# Designing an antibody Fv against a Runella nuclear transport factor 2 family protein

Target sequence (residues cited without a prefix): MNTTKNIQLVQNNYTAFGKGDMDTFFGNLSDNFVWEALYPEMVPYGGMYQGKQQVGTMLQSMGSNLDIRMFSPEEFFVNQNKVVVIGQETATVKNTGKTYHQRWVHIWEVDENNKLTRITSYNDTDAIKEAFFK

Starting Fv (heavy chain H:, light chain L:, each numbered sequentially): VH: EVQLVESGGGLVKPGGSLRLSCAASGFTIDYYSMHWVRQAPGKGLEWVSSINAFVDNTYYADSVKGRFTISRDNSGNSLFLQMNSLRVEDTAVYYCARRGFPFFRGYPLENYFNWGQGTLVTVSS VL: QSVLTQTPSASGTPGQRVTISCSGSRSIFENYDVYWFQQFPGAAPQLLIYRNDLRSSGVPARFSGSKSDTSASLAISGLRSEDEAHYYCAAFDSSPNRFVFGGGTKVTVL

This is the structural model for those sequences.
């Protein structure tokens, strides 16, 4: 099991995401990739997204609602095929003009073909809910 | 390297039709918002049409609604503009453009918005 | 009539500061990001400024953008002869995914 490679794959995917390099970002995902996005119910891009097409639609919804001012993956932990990342985010909700700050947790899963198969994103739901309220 | 190459322009009579193509290379066309923008000779830029990333939602300027159709062929990595019922005022250079998918401030995005070189459409008797 | 109104021309001598304005409704500028494009004669436009005030890669720092509730500005400090071009502002509306362009400003270097 190559845990260093799993961390590097996840780091590369955050770099591609930050640059808006969608070809690299989606190229690292398996065809059956799942994003479980744990957000408050009023957030339109929360829920379960399966496959690259649904994930792309989710990311487009996120971009339509947020001006992400800072997104920083900071601490990386690996156990076999799982990579846990703790980071920070500052974003402004476009509809309300309110800014939130959060620490988030992402749990990535990697398959034996060096593809990402799942992300579960955990968020500070109170911080986000307050920012989505007018 | 992101490249966009338009083709299919030419001379056409009023009421005629043309189909413009835009061949994309260096990126996957389905992952980005794609646009047509035109420029009449000696005039400014006018947005014409767009198609969303990932979904096939399409949008049109009022001046072309009902006459023009934007579409995308992901297998050929190409964008199209079907232009019907052409008018003299549709005479322009037509540019294909890709809008990047920005998530962060402060990241240098050399490929945030990319233009092709354009193709000339002339509508005249 | 254009939704975004630009001054049609601006001029300066080398070394001067030139400011180009782009005005429109509050609903446009409150909700939409502003872009600036540079176009030389016979060439396609090029991106200078995106998301109101961010410079595209390779754009010199003497180009700067700003936005208020009803207007946006592009400033060119230290004007150079190679800055002679047309400059277009545009607003991007993510819903319904469209651009609105200003009429353009011709910058002349005297």
């Amino acid at each position: 099991m190559n845990t260093t490679k799993n961390i590097q794959l996840v780091q590369n995917n955050y770099t591609a995401f930050g640059k808006g390099d969608m070809d690299t970002f989606f190229g690292n995902l398996s065809d059956n990739f799942v994003w479980e996005a744990l957000y408050p119910e009023m957030v339109p891009y929360g829920g379960m997204y399966q496959g690259k097409q649904q994930v792309g639609t989710m990311l487009q919804s996120m971009g339509s609602n947020l001006d992400i001012r800072m997104f920083s993956p900071e601490e990386f932990f690996v156990n076999q095929n799982k990579v846990v990342v703790i980071g920070q985010e500052t974003a402004t909700v476009k509809n309300t003009g309110k800014t939130y700050h959060q620490r988030w947790v992402h749990i990535w899963e990697v398959d034996e073909n060096n593809k990402l198969t799942r992300i579960t994103s955990y968020n500070d739901t109170d911080a986000i809910k307050e920012a989505f309220f007018k | 390297e992101v490249q966009l190459v338009e083709s299919g322009g030419g001379l056409v009579k009023p009421g005629g039709s043309l189909r413009l193509s835009c061949a994309a290379s260096g990126f996957t066309i389905d992952y980005y918002s794609m646009h047509w923008v035109r420029q009449a000779p000696g005039k400014g830029l006018e947005w014409v049409s767009s198609i969303n990333a990932f979904v096939d939602n399409t949008y049109y300027a009022d001046s072309v609604k009902g006459r023009f159709t934007i579409s995308r062929d992901n297998s050929g990595n190409s964008l199209f503009l079907q232009m019907n019922s052409l008018r003299v005022e549709d005479t322009a250079v037509y540019y294909c453009a890709r809008r990047g998918f920005p998530f962060f401030r402060g990241y240098p995005l050399e490929n945030y918005f990319n233009w092709g070189q354009g193709t000339l459409v002339t509508v005249s008797s | 009539q254009s939704v975004l109104t630009q001054t049609p021309s601006a001029s300066g001598t080398p070394g001067q500061r030139v400011t180009i304005s782009c005005s429109g409704s509050r609903s446009i500028f409150e909700n939409y990001d502003v872009y600036w494009f540079q176009q030389f004669p016979g060439a396609a436009p090029q991106l200078l400024i995106y998301r109101n005030d961010l410079r595209s890669s390779g754009v010199p720092a003497r180009f700067s953008g700003s936005k208020s509730d009803t207007s946006a500005s592009l400033a060119i400090s230290g004007l150079r002869s190679e800055d002679e071009a047309h400059y277009y502002c545009a607003a991007f509306d993510s819903s319904p995914n469209r651009f609105v362009f200003g009429g353009g400003t011709k910058v002349t270097v005297l």

All structures and outcomes here were predicted by computation and judged at the binding interface, not measured.

## 1. H:Y32F/H:A53L/L:R51Q

The first variant made three swaps in the starting Fv, which served as the template. H:Tyr32 in CDR-H1 hydrogen-bonded to Asp23 and the Met22 backbone, H:Ala53 in CDR-H2 grazed Gln60, and L:Arg51 in CDR-L2 formed a salt bridge with Asp67.

Predicted affinity decreased. H:Leu53 reached Gly56 and Gln60, but H:Phe32 merely rested against Met22 and L:Gln51 had no lasting partner. The lost polar bonds probably outweighed the added packing.

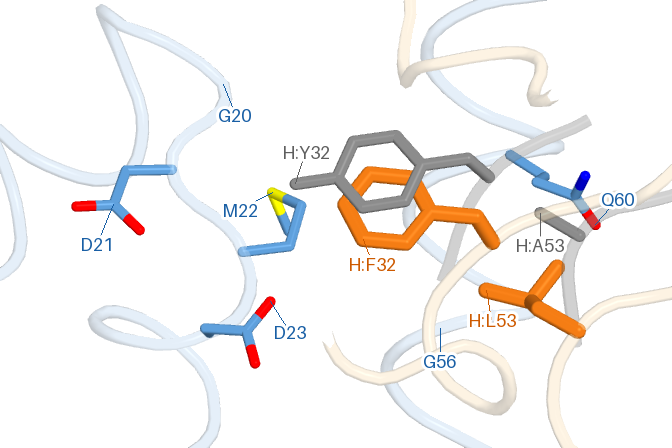
H:Y32F and H:A53L near Met22, Asp23, Gly56 and Gln60, with old side chains gray, new ones orange and target residues blue. Each close-up shows one of several predicted models, with close polar atoms joined by dashes; only those that persist from model to model count as bonds in the text.

## 2. H:F54S/H:G106D

H:Phe54 in CDR-H2 lay against Phe26, Gln53 and Gly56, while H:Gly106 in CDR-H3 made no persistent contact.

This variant scored below the template. H:Ser54 kept a backbone hydrogen bond to Gln53 but lost Phe26, and H:Asp106 only brushed Arg69. Giving up aromatic packing for so little may explain the drop.

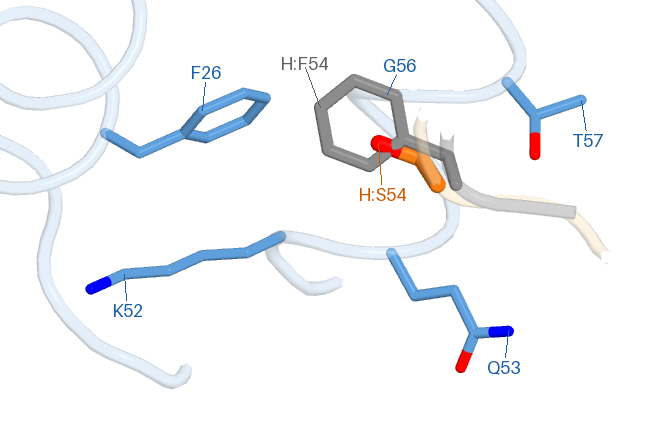
H:F54S beside Phe26, Gln53 and Gly56.

## 3. H:F27L/H:Y31P

Both swaps fell in CDR-H1, where H:Phe27 lightly touched Asp23 and H:Tyr31 covered Met22, Asp23 and Phe26.

Predicted affinity decreased sharply, and the Fv could not be placed reliably on the target. Proline removes the broad ring and constrains the backbone, either of which could have unsettled the loop.

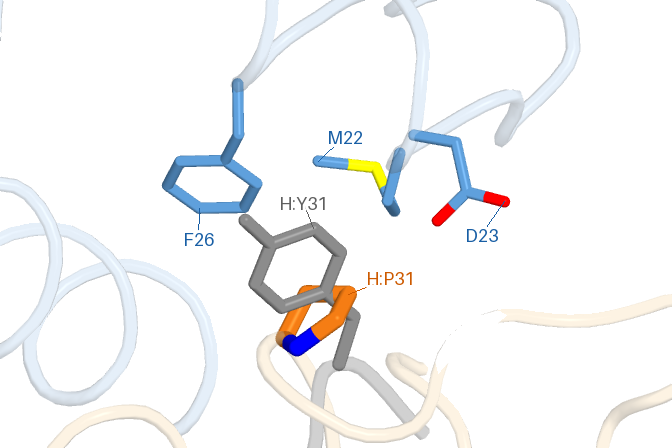
H:Y31P beside Met22, Asp23 and Phe26.

## 4. H:A53F/H:Y112P

H:Ala53 barely reached Gln60, and H:Tyr112 in CDR-H3 had no regular target partner.

Predicted affinity increased, and this variant became the template. H:Phe53 lay against Leu59 and Gln60, plausibly filling space that alanine left open. H:Pro112 made no steady contact but may have reshaped its loop, since H:Glu110 gained a backbone hydrogen bond with Lys19. The gain came despite H:Glu110 nearing the like-charged Asp21 and L:Arg51 losing its salt bridge.

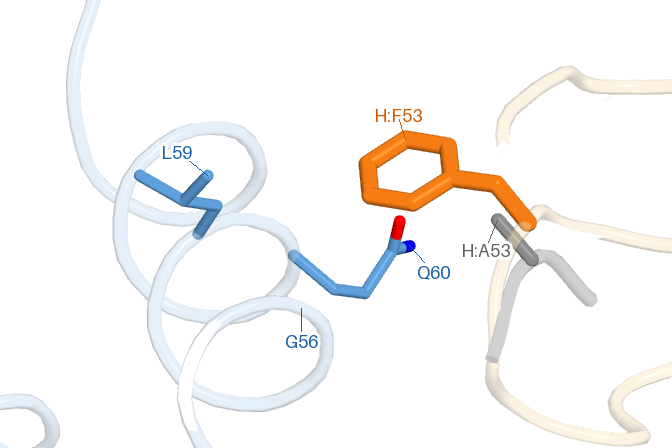
H:A53F beside Gly56, Leu59 and Gln60.

## 5. H:Y31K/H:F54V

These swaps replaced two rings that met Phe26. H:Tyr31 also touched Met22 and Asp23, and H:Phe54 also touched Lys52, Gln53 and Gly56.

The variant scored far below the template. H:Lys31 retained only Phe26, forming no salt bridge with Asp23, while H:Val54 lost only Lys52. A flexible, charged chain was probably a poor substitute for the flat face of tyrosine.

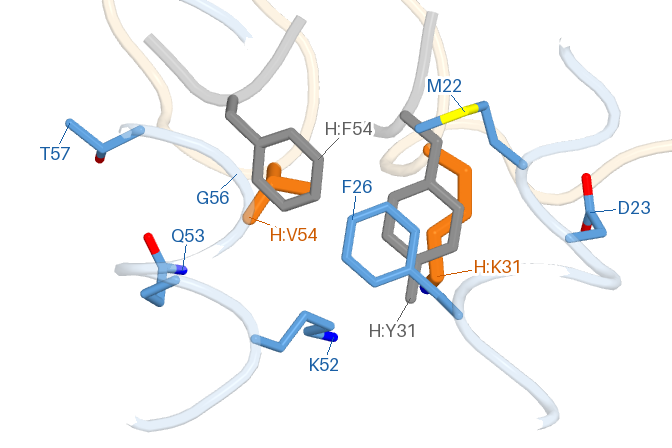
H:Y31K and H:F54V near Met22, Asp23, Phe26, Lys52 and Gln53.

## 6. H:Y31K/H:Y32F/H:P108W

H:Tyr31 and H:Tyr32 together held Met22 and Asp23, whereas H:Pro108 in CDR-H3 just skimmed Lys19.

A large decrease in predicted affinity followed, with no trustworthy binding arrangement. Losing one tyrosine's ring and the other's hydroxyl may have undone the CDR-H1 grip, although the bulky tryptophan could also have contributed.

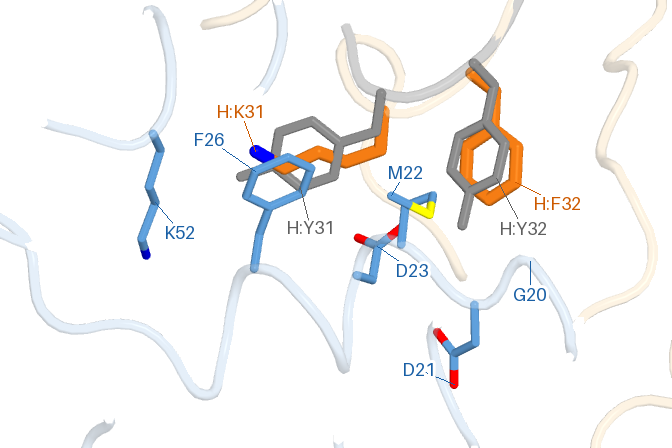
H:Y31K and H:Y32F near Met22, Asp23 and Phe26, with the variant superimposed on the earlier design's pose.

## 7. H:F54M/H:L109F

H:Phe54 spanned Phe26, Lys52, Gln53 and Gly56, and H:Leu109 in CDR-H3 leaned on Lys19.

Predicted affinity was essentially unchanged, and the template was kept. H:Met54 covered the same residues, though without the backbone bond to Gln53, and H:Phe109 touched Gly20 as well as Lys19. Both positions seemed to tolerate another large nonpolar side chain.

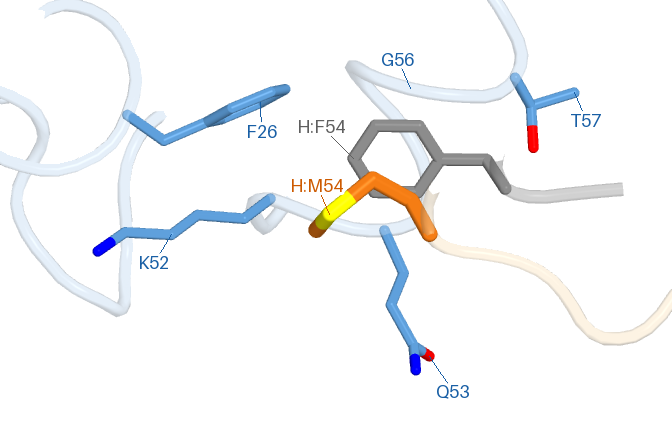
H:F54M beside Phe26, Lys52, Gln53 and Gly56.

## 8. H:T28L/H:Y31F

H:Thr28 in CDR-H1 hydrogen-bonded to Asp23 through both backbone and side chain, and H:Tyr31 lay over Met22, Asp23 and Phe26.

The pair scored far below the template. H:Phe31 preserved the ring's contacts, but H:Leu28 kept only the backbone bond. Depriving the Asp23 carboxylate of a hydroxyl partner was a likely cost, though the tyrosine's own hydroxyl may also have mattered.

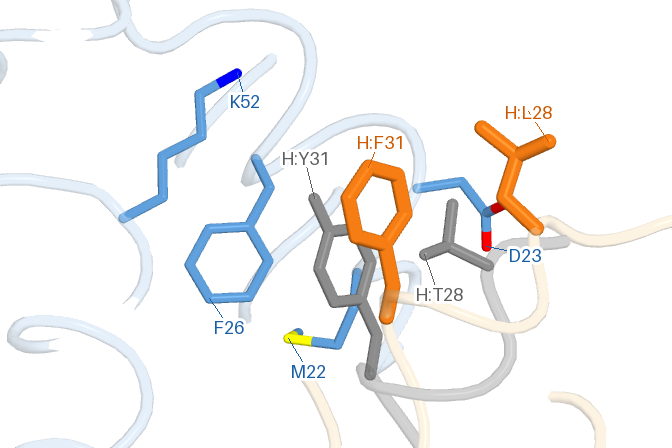
H:T28L and H:Y31F near Met22, Asp23 and Phe26.

## 9. H:Y31D/H:F54S/H:L109T

Smaller polar residues replaced H:Tyr31 over Met22 and Asp23, H:Phe54 against Phe26 and Gln53, and H:Leu109 beside Lys19.

Predicted affinity decreased steeply, and the modelled placement was uncertain. The swaps removed nonpolar surface from all three heavy-chain loops, and H:Asp31 would probably have been repelled by Asp23.

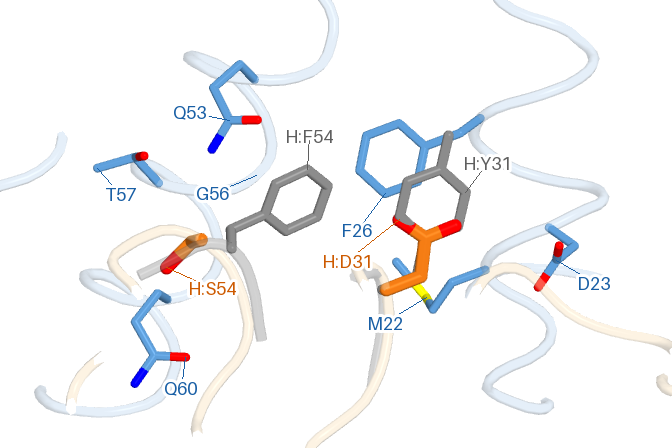
H:Y31D and H:F54S near Asp23, Phe26 and Gln53, with the variant overlaid on the earlier design's pose.

## 10. H:F54S/H:L109V

This variant shortened H:Phe54, which met Phe26 and the helix bearing Gln53, and H:Leu109, which met Lys19.

It scored below the template. H:Val109 still touched Lys19, but H:Ser54 had only a glancing contact with Gln53. As in variant 2, the missing ring was the likelier cost.

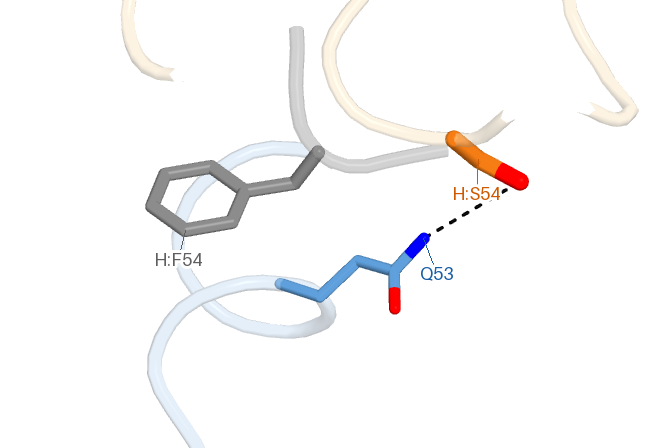
H:F54S beside Gln53, with the old binder superimposed on the new pose.

## 11. H:F54S/H:F104M/H:E110Q

Besides H:Phe54 at Phe26 and Gln53, two CDR-H3 residues changed. H:Phe104 nestled among Phe17, Gly18, Ile68 and Phe71, between a helix and a strand. H:Glu110 bonded to the Lys19 backbone and sat near Asp21.

Predicted affinity decreased. H:Gln110 kept the backbone bond without the charge conflict, but H:Met104 lost Gly18 and Ile68, and H:Ser54 hardly reached Gln53. Any electrostatic relief apparently failed to repay the lost packing.

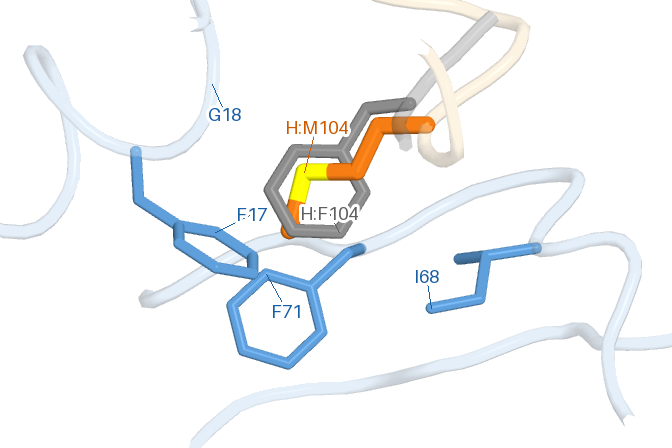
H:F104M among Phe17, Gly18, Ile68 and Phe71.

## 12. H:F53H/H:F104S

Polar side chains replaced H:Phe53, against Leu59 and Gln60, and H:Phe104, in the patch around Phe17 and Phe71.

The result scored below the template. H:His53 hydrogen-bonded to the Gly56 backbone but left Leu59. H:Ser104 bonded to the Ile68 backbone but left Phe17, Gly18 and Phe71. On such nonpolar surfaces, new hydrogen bonds probably could not replace buried hydrophobic area.

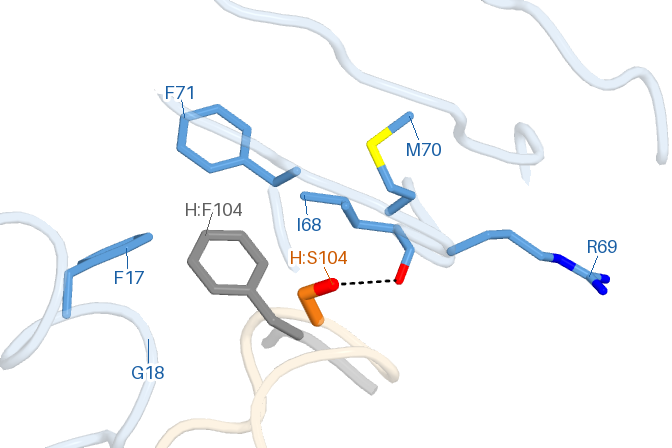
H:F104S near Phe17, Ile68 and Phe71.

## 13. H:Y32E/H:F104L

H:Tyr32 hydrogen-bonded to Asp23 and the Met22 backbone, while H:Phe104 contacted Phe17, Gly18, Ile68 and Phe71.

Here predicted affinity decreased greatly. H:Leu104 retained all of the ring's partners, whereas H:Glu32 lost the tyrosine's bonds and brought negative charge close to Asp23. That repulsion, added to the lost bonds, was the more plausible cause.

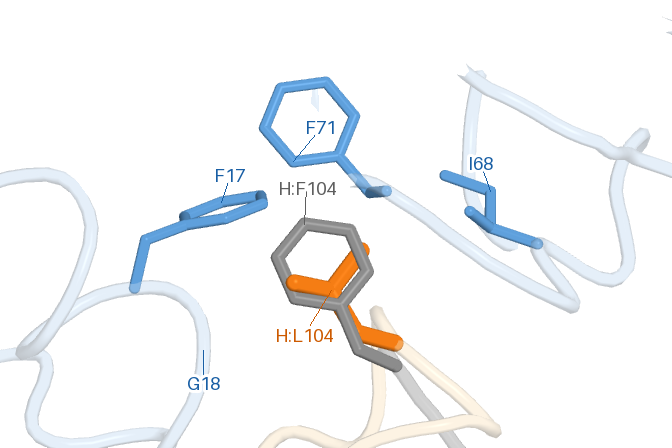
H:F104L among Phe17, Gly18, Ile68 and Phe71.

## 14. H:F27W/H:F103L

H:Phe27 lay at the fringe of Asp23, and H:Phe103 in CDR-H3 pressed against Phe17, Leu59 and Gly63.

The variant scored about level with the template and was not carried forward. H:Trp27 remained peripheral, while H:Leu103 kept Phe17 and exchanged its other partners for Met62 and Ile68. This hydrophobic patch apparently accepted an aliphatic side chain too.

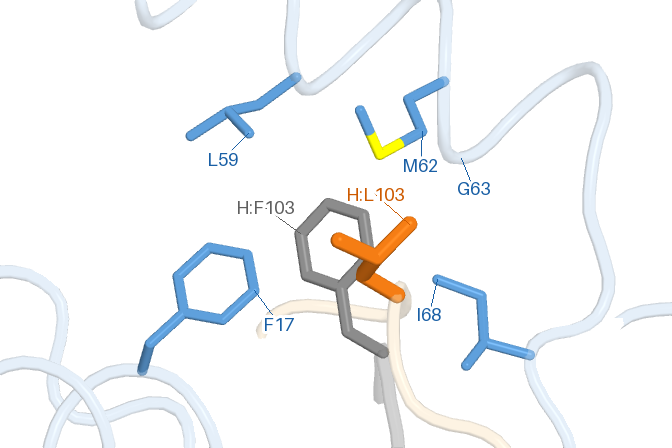
H:F103L among Phe17, Leu59, Met62, Gly63 and Ile68.

## 15. H:Y32M/H:L109Q

The swaps replaced H:Tyr32, bonded to Met22 and Asp23, and H:Leu109, resting against Lys19.

Predicted affinity decreased. H:Met32 touched Met22 but made neither hydrogen bond, and H:Gln109 traded Lys19 for a bond to the Gly18 backbone. Like the phenylalanine and glutamate variants, this suggested that position 32 benefited from a hydrogen-bond donor.

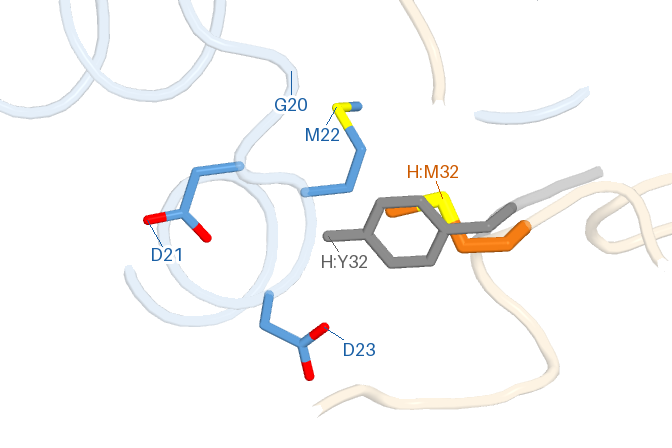
H:Y32M beside Met22 and Asp23.

## 16. H:F54S/H:G106D/H:Y107W

H:Phe54 lay against Phe26, Lys52, Gln53 and Gly56. In CDR-H3, H:Gly106 had no stable partner and H:Tyr107 touched only Gly18.

This variant scored above the template and replaced it. H:Trp107 spread across Tyr14, Thr15 and Gly18, H:Asp106 met Met70, and both hydrogen-bonded to the Phe71 backbone. The L:Arg51 salt bridge with Asp67 returned, while H:Ser54 only grazed Gln53.

The other two swaps had fared poorly in variant 2, which points to the indole, with its broad face and NH donor, as the likely source of the gain. The templates differed, however, so its effect was not isolated.

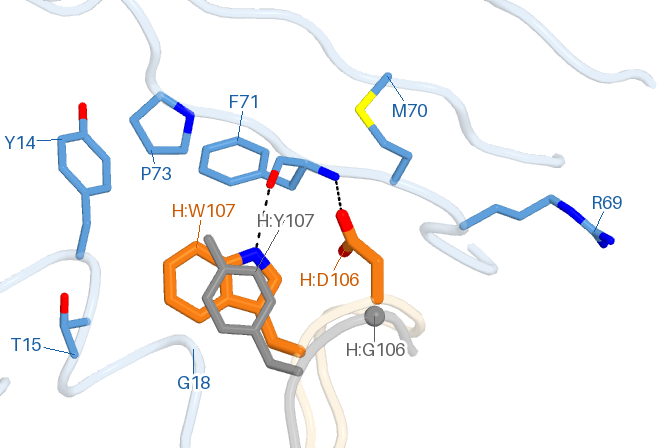
H:G106D and H:Y107W near Tyr14, Thr15, Gly18, Met70 and Phe71.

## 17. H:F27L/H:F101L/H:F103N

H:Phe27 brushed Asp23. In CDR-H3, H:Phe101 touched Leu59, and H:Phe103 sat among Phe17, Leu59, Met62, Gly63 and Ile68.

Predicted affinity decreased. H:Leu27 stayed marginal, H:Leu101 only skimmed Gly20 and Met22, and H:Asn103 barely reached Ile68. L:Ser94 gained a hydrogen bond to Lys94, but the L:Arg51 salt bridge disappeared. Unlike leucine earlier, the polar asparagine probably left the hydrophobic patch poorly covered.

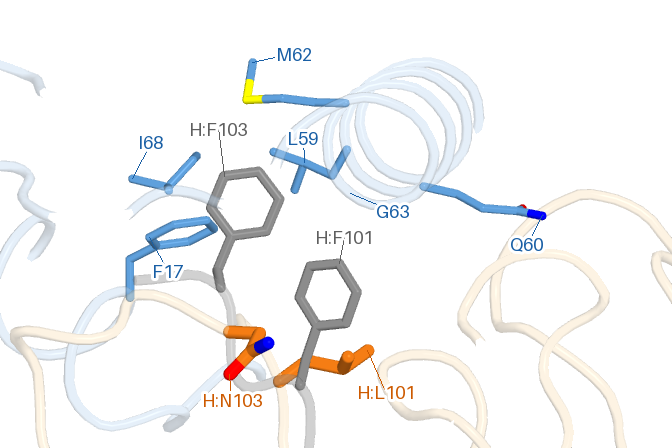
H:F101L and H:F103N near Phe17, Leu59, Met62 and Ile68.

## The final design and what the target favors

Variant 16 was the best overall, carrying H:A53F/H:F54S/H:G106D/H:Y107W/H:Y112P. It scored far above the starting Fv, with a confidently predicted interface.

Final sequence: VH: EVQLVESGGGLVKPGGSLRLSCAASGFTIDYYSMHWVRQAPGKGLEWVSSINFSVDNTYYADSVKGRFTISRDNSGNSLFLQMNSLRVEDTAVYYCARRGFPFFRDWPLENPFNWGQGTLVTVSS VL: QSVLTQTPSASGTPGQRVTISCSGSRSIFENYDVYWFQQFPGAAPQLLIYRNDLRSSGVPARFSGSKSDTSASLAISGLRSEDEAHYYCAAFDSSPNRFVFGGGTKVTVL

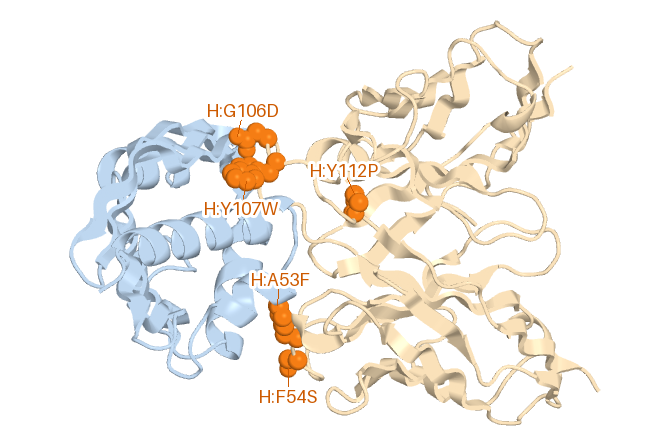
The final complex, with the target pale blue, the binder pale orange and side chains that differ from the start shown as orange spheres.

Because swaps always came in groups, the preferences of single positions are inferences. Around Met22, Asp23 and Phe26, the predictions favored hydroxyl donors at H:Thr28 and H:Tyr32, with H:Tyr31 alongside. Every variant that replaced H:Tyr31 scored far below its template.

Across Phe17, Leu59, Ile68 and Phe71, they favored large hydrophobic side chains at H:Phe101, H:Phe103 and H:Phe104, with leucine tolerated at H:103. H:Phe53 suited the helix around Gly56 and Gln60. H:Trp107 suited the surface around Tyr14 and, with H:Asp106, bonded to the Phe71 backbone. H:Ser54 was carried along without evidence that it helped, and the L:Arg51 salt bridge came and went without tracking the outcomes.

The predictions argued against placing acidic residues near Asp23, removing that residue's hydroxyl partners, or exchanging the central CDR-H3 rings for small polar side chains, even where a new hydrogen bond formed.